The target is a lipocalin-like domain-containing protein from Weeksellaceae.

Target sequence: MKSTIFLVISLILLSCHKKTEKKALTDHYKNWETLEIRTRSEILTISRFSDSAGYYQETDNRKLEIPSGGKKIIFTEAEKDSLGKYIYESVTQPKFTDIRATDYAGNVIFKFDKGNMNLVCEYNSVGDWTEVSENTQKIYNLISRKIKLSKN

Starting minibinder: GEVVEIYIYPDGSKLVLVYRADEEPPEVNLPPGSIIIRIVSADDVDDEAIDILREWLDNEGIEHTITLNN

In silico complex, binder last:
């Protein structure tokens, strides 16, 4: 059996580079059309161009549907700017502050969609995703005022 | 377009893949506790995506090979 060989860069061990605070990329974190937060069973979408967010849940037959009786979910421009920043930073400066990675569920995907480019950060099976970094905590704290996403 | 993926494993090791969006993605082992960073560019050349990746790798001190798609 022959395996297809892909170009792979594999680096073992932690970087020796001491990280100093680097100037943030300009205001790139404000330049987006859609933000998405996806848990195992839910999708929350926030549009730059609409006040109301979209919220979908996986049903018993594994389809994503708008929940019956769902409330209108509104994010202010300041909240949108903050979410965009936290998601952008999760992609560009990922951190993992709780190393209790396990075989448990606990997936979250953050997506920063700016039209010509999608930036995605996925935490795979990390348990309570709301606690794995400062940015995931900030994201959840902001969202949970509006809608409670699954943590696991 | 192009796809850049960075896999960050629980032991701190990292894997960087670069492939075109119309190619079949490589098969990758994904243990629990991994982080995946994915940058998907719609255009053939996207200087911002390359700059973000390059800056990230430079900040982490990671040796890498990146082929610019012209």
């Amino acid at each position: 059996m022959k395996s297809t060989i892909f170009l792979v860069i594999s680096l073992i061990l932690l970087s020796c580079h001491k990280k100093t605070e680097k100037k943030a990329l300009t205001d790139h974190y404000k330049n987006w059309e859609t933000l998405e937060i996806r848990t195992r069973s839910e999708i929350l979408t926030i549009s730059r161009f609409s006040d109301s967010a979209g919220y979908y849940q996986e049903t018993d037959n594994r389809k994503l549907e708008i929940p019956s009786g769902g409330k209108k979910i509104i994010f202010t421009e300041a909240e949108k700017d903050s979410l965009g920043k936290y998601i952008y930073e999760s992609v560009t400066q990922p951190k993992f502050t709780d190393i209790r990675a396990t075989d448990y569920a606990g997936n979250v995907i953050f997506k920063f969609d700016k039209g010509n480019m999608n930036l995605v950060c996925e935490y795979n099976s990390v348990g309570d995703w709301t606690e794995v970094s400062e940015n995931t905590q900030k994201i959840y704290n902001l969202i949970s005022r509006k809608i409670k996403l699954s943590k696991n | 377009g192009e796809v850049v993926e960075i896999y960050i494993y629980p032991d701190g090791s990292k894997l960087v893949l670069v492939y075109r969006a119309d190619e079949e993605p490589p098969e990758v082992n994904l243990p629990p506790g991994s982080i995946i960073i994915r940058i998907v560019s719609a255009d053939d050349v996207d200087d911002e995506a390359i700059d973000i990746l390059r800056e990230w790798l430079d900040n982490e001190g990671i040796e890498h090979t990146i082929t610019l798609n012209n």

Every structure and outcome here reflects a computed prediction of the interface, not a laboratory measurement.

## Step 1: E48F+D58H

E48F+D58H had no clear effect on predicted binding and was not kept. On the binder's helix, Phe48 retained Glu48's contact with target His28 and also reached Lys114 and Met117, while His58 lost a faint touch with target His17. The extra packing brought the pair no net gain.

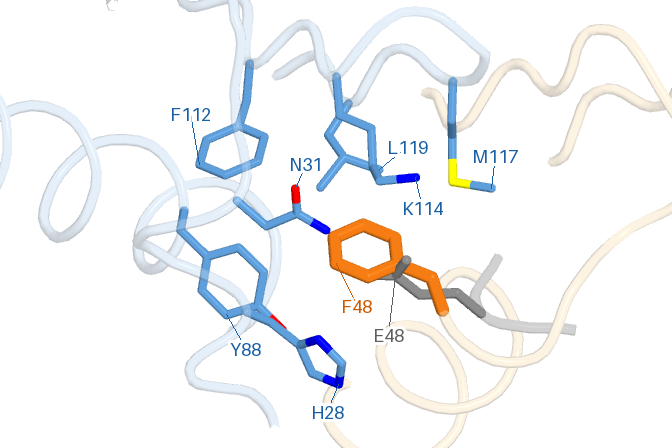
E48F near target His28, Lys114 and Met117, with the old side chain gray, the new one orange and target residues blue. These views use one predicted model apiece and draw its polar contacts as dashes; some don't hold up in repeat predictions, and the text doesn't count them.

## Step 2: R38L+N59H

Computed against the starting design, R38L+N59H was negative for binding. In the binder's third strand, Leu38 kept the backbone hydrogen bond to target Val120 and added packing there, while His59 on the helix met target Gln93. However, the binder shifted and its Pro31 lost a hydrogen bond to target Asn124. Either mutation could have been responsible.

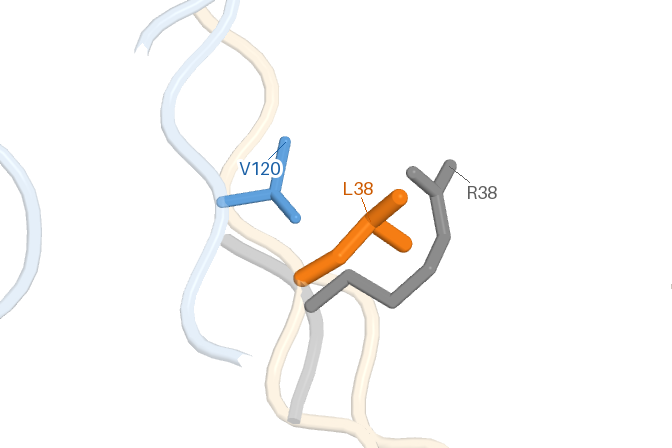
R38L beside target Val120.

## Step 3: D43N

With D43N engineered in, the binder was predicted to be an essentially unchanged partner. Neither side chain at this loop position held a steady contact with the target, which may be why removing the charge mattered little.

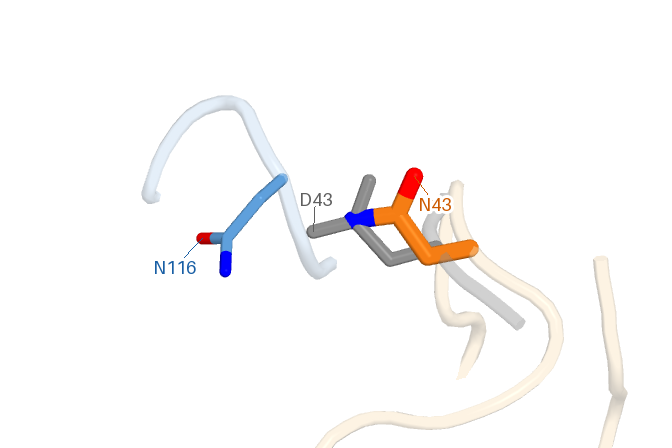
D43N with target Asn116.

## Step 4: R38E+V40T

The R38E+V40T variant was modelled to bind less tightly than the start. Both strand positions kept their backbone hydrogen bonds, to target Val120 and Asn118 respectively, although the pose shifted. The pair reversed a charge and made a hydrophobic side chain polar, but the contacts did not explain the loss.

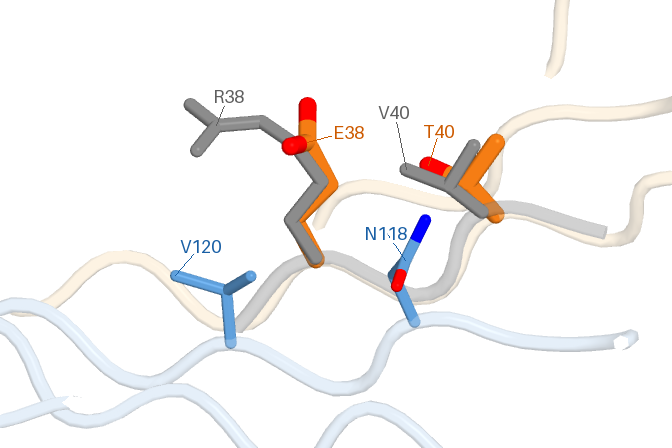
R38E+V40T alongside target Asn118 and Val120.

## Step 5: K14W+E60T

After K14W+E60T, predicted binding moved neither up nor down. Binder positions 14, in the second strand, and 60, in the helix, had no lasting target contact before or after. Even a large tryptophan found nothing to hold.

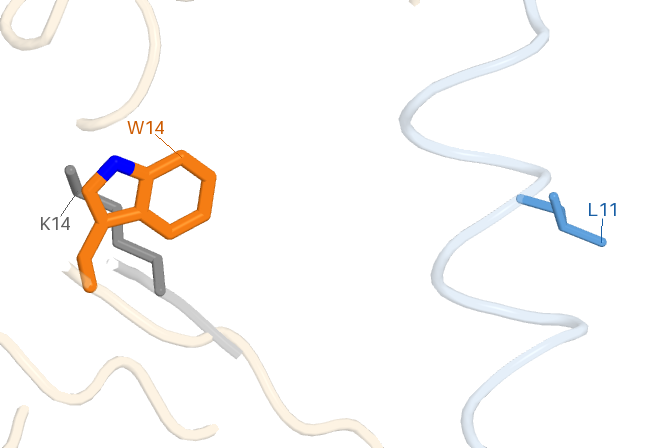
K14W with target Leu11.

## Step 6: G33S+E48Y

G33S+E48Y was predicted to be far looser than the start. Binder Gly33 had made backbone hydrogen bonds with target Asn124 and Ser125, and Glu48 had rested on target His28. The variant docked differently, with neither new residue engaged. Glycine allows backbone shapes that serine disfavors, a plausible cause, though the mutations were not tested separately.

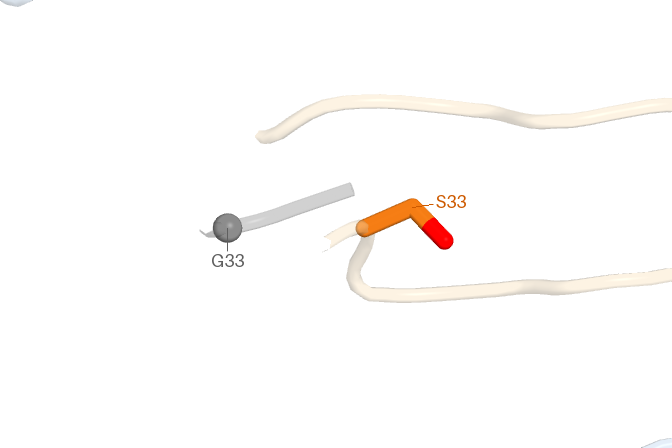
G33S, with the old binder laid onto the new pose and no target residue close enough to draw.

## Step 7: I35F

I35F was unfavorable for predicted binding. In the binder's third strand, Ile35 had nestled against target Phe96 and Tyr123. Phe35 touched these plus Pro94 and Cys121, but the binder moved. Perhaps the ring was too bulky to fit comfortably, despite its longer reach. The start remained the best design so far.

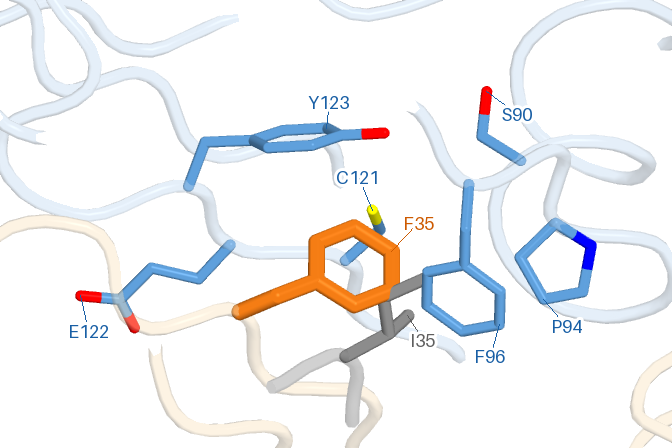
I35F among target Pro94, Phe96, Cys121 and Tyr123.

## Step 8: N59M+E63I

Computed against the start, N59M+E63I was positive for binding and became the best design so far. Binder Asn59 had grazed target His17, and loop residue Glu63 had grazed target Ile9 and Leu11. Neither replacement made a steady contact. The benefit may have been indirect, since the pose shifted and binder Leu30 gained a backbone hydrogen bond to target Asn124.

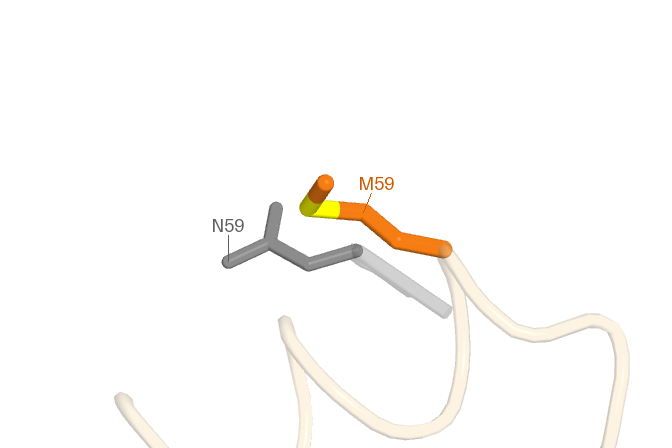
N59M, with the old binder overlaid on the new pose and no target residue within drawing range.

## Step 9: S41L+M59N

Adding S41L+M59N made the binder a tighter predicted partner, and this version was carried forward with Ile63 retained. In the third strand, Ser41 had only brushed target Asn116 and Met117, whereas Leu41 packed against target Leu7 and Met117, suitably hydrophobic neighbors. The restored Asn59 hydrogen-bonded to the backbone of target Thr92.

As the binder shifted, its Val16 and Val18 met target Leu11 and Ile9, and its Asp46 formed a salt bridge with target Lys114. Binder Ile8, Glu48 and Ile52 gave up some contacts. Neither mutation could be credited alone.

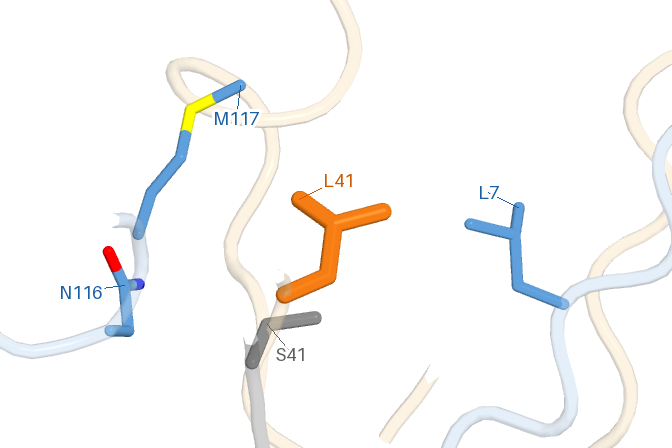
S41L near target Leu7, Asn116 and Met117, with the old binder laid onto the new pose.

## Step 10: V18L+N69H

The V18L+N69H variant was modelled to bind about as tightly as the best design so far and was set aside. Leu18, in the binder's second strand, held target Ile9 but lost Leu11. In the fourth strand, His69 exchanged backbone pairing and packing with target Phe6 for contact with Ile12. Gains and losses here and elsewhere seemed to cancel.

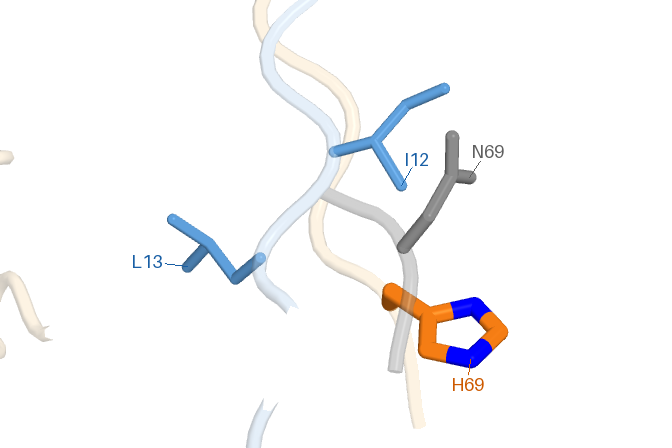
N69H near target Ile12 and Leu13, with the old binder laid onto the new pose.

## Step 11: I52S

Predicted binding moved downward after I52S. From the binder's helix, Ile52 had pressed against target His28, Lys114, Met117 and Leu119, while serine only skimmed target Leu25. The salt bridge from binder Asp46 also disappeared. A small polar side chain probably could not fill this partly hydrophobic patch, and Ile52 stayed.

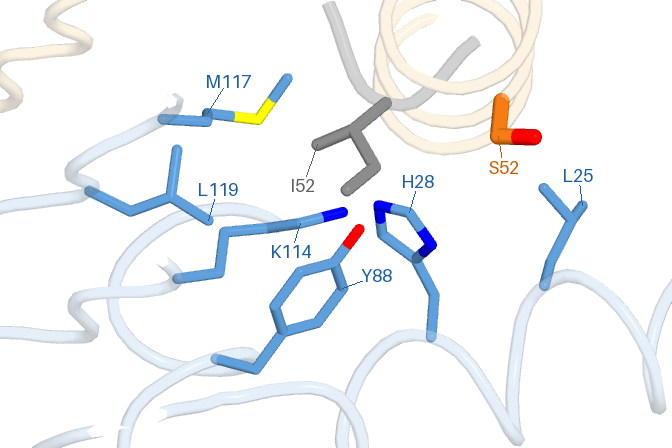
I52S with target Leu25, His28, Lys114, Met117 and Leu119.

## Step 12: W56I

W56I was predicted to be tighter and became the best design so far. On the binder's helix, Ile56 kept tryptophan's packing against target Thr92 but lost its hydrogen bond to the backbone of target Val91. Binder Glu55 gained a hydrogen bond to target Tyr88, while binder Ile8 and Ile37 shed some packing. A more compact hydrophobic residue may have let the helix sit better.

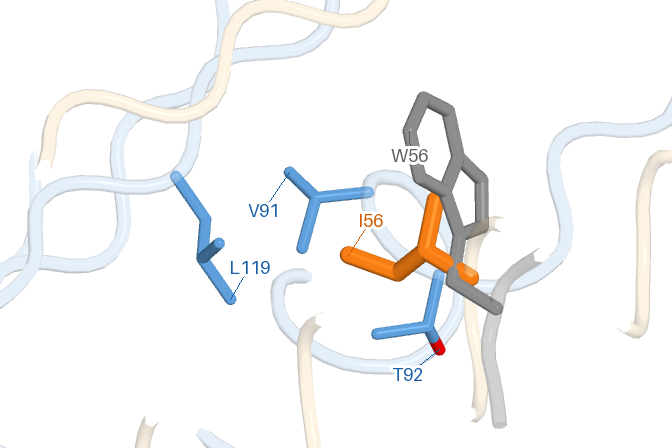
W56I beside target Val91, Thr92 and Leu119.

## Step 13: I56E

I56E was unfavorable in the prediction, so Ile56 remained. Glu56 hydrogen-bonded to target His28 and lay against Tyr88 and Thr92, but the binder shifted. It lost Leu30's hydrogen bond to target Asn124, Ile39's contact with target Met117 and Asp46's salt bridge. Accommodating a charge here may have cost more than the new bond returned.

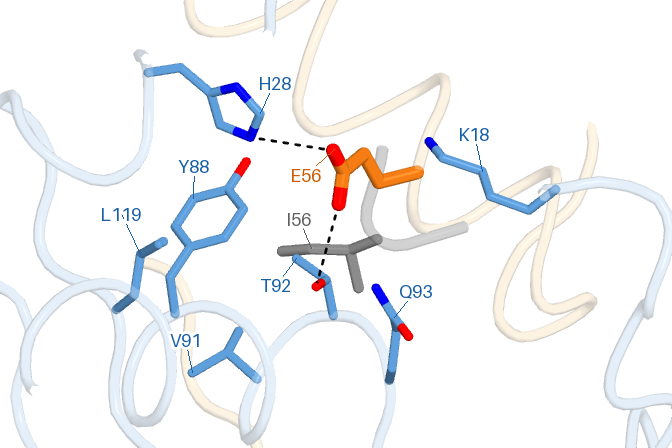
I56E among target His28, Tyr88 and Thr92.

## Step 14: R38E

Computed against the best design so far, R38E alone was strongly negative for binding. Backbone pairing with target Val120 vanished, and the binder adopted a different pose in which Glu38 merely grazed target Val8, Ile9 and Ser10. Every variant lacking Arg38 had fared worse, suggesting that its side chain mattered, though its backbone contact did not reveal why.

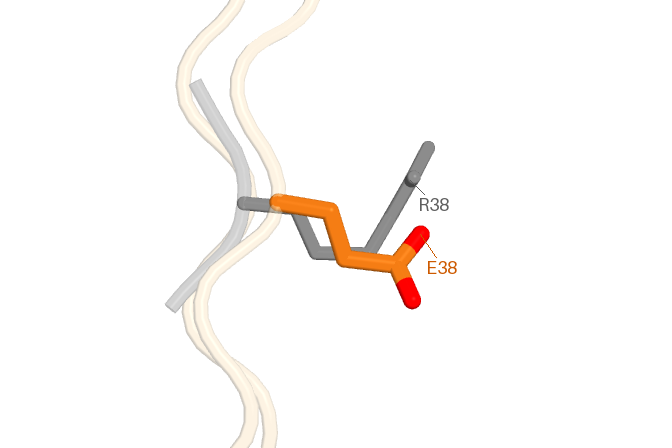
R38E, with the old binder overlaid on the new pose and no target residue near enough to show.

## Step 15: D46E

With D46E built in, the binder was expected to be much the same partner, and Asp46 was kept. The longer loop residue lost the salt bridge to target Lys114 but still hydrogen-bonded to target Asn116 and now packed against it. Added packing from binder Ile37 and Val40 may have compensated.

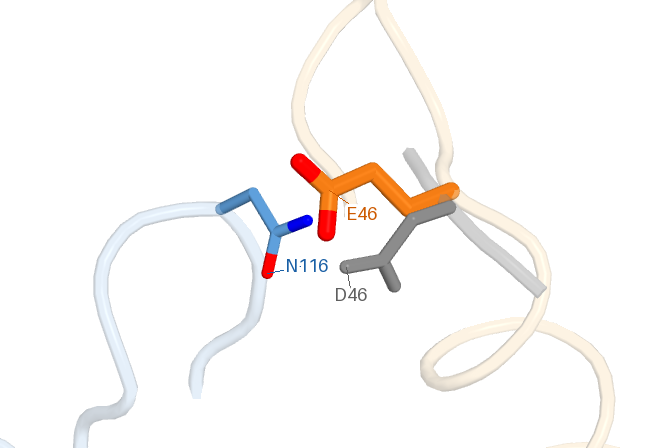
D46E beside target Asn116, with the old binder laid onto the new pose.

## Step 16: T67I

The T67I variant was modelled to bind about as tightly as the best design so far and was not adopted. In the binder's fourth strand, Thr67 had no stable target contact, and isoleucine only brushed target Phe6. Binder Glu2 also reached target Ile5, to no evident benefit.

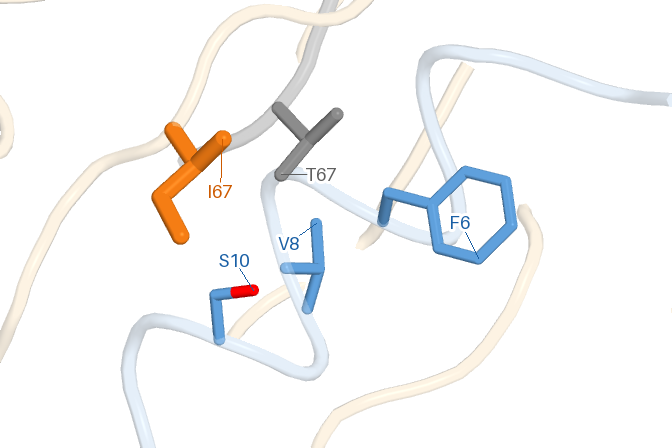
T67I with target Phe6, Val8 and Ser10.

## What the predictions favor

The best design overall came from step 12. It carried S41L+W56I+E63I and ranked far above the start, with a confidently predicted interface.

Final sequence: GEVVEIYIYPDGSKLVLVYRADEEPPEVNLPPGSIIIRIVLADDVDDEAIDILREILDNEGIIHTITLNN

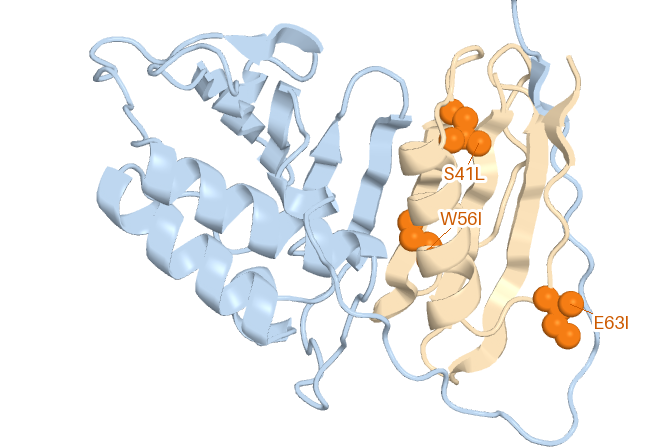
The final complex, with the target pale blue, the binder pale orange and side chains that differ from the start as orange spheres.

The predictions favor a binder whose third strand pairs with the target's backbone. Binder Gly33 and Ser34 bond to target Asn124, and binder Ile36, Arg38, Val40 and Ala42 continue the ladder along target Glu122, Val120, Asn118 and Asn116. Between them, aliphatic side chains suit the surface: binder Ile35 and Ile37 around target Pro94, and binder Ile39 and Leu41 around target Met117.

On the binder's helix, the predictions favor isoleucine at 52, against target Met117 and Leu119, and at 56, against target Thr92. Polar binder residues complete the interface, with Asp46 and Glu48 reaching target Lys114, Glu55 bonding to target Tyr88, and Asn59 to target Thr92.

They argue against replacing binder Arg38, especially with glutamate, and against phenylalanine at 35, serine at 52 or glutamate at 56. Gly33 is probably worth keeping too. Extra contacts alone were a poor guide, as several variants gained them locally and still ranked lower.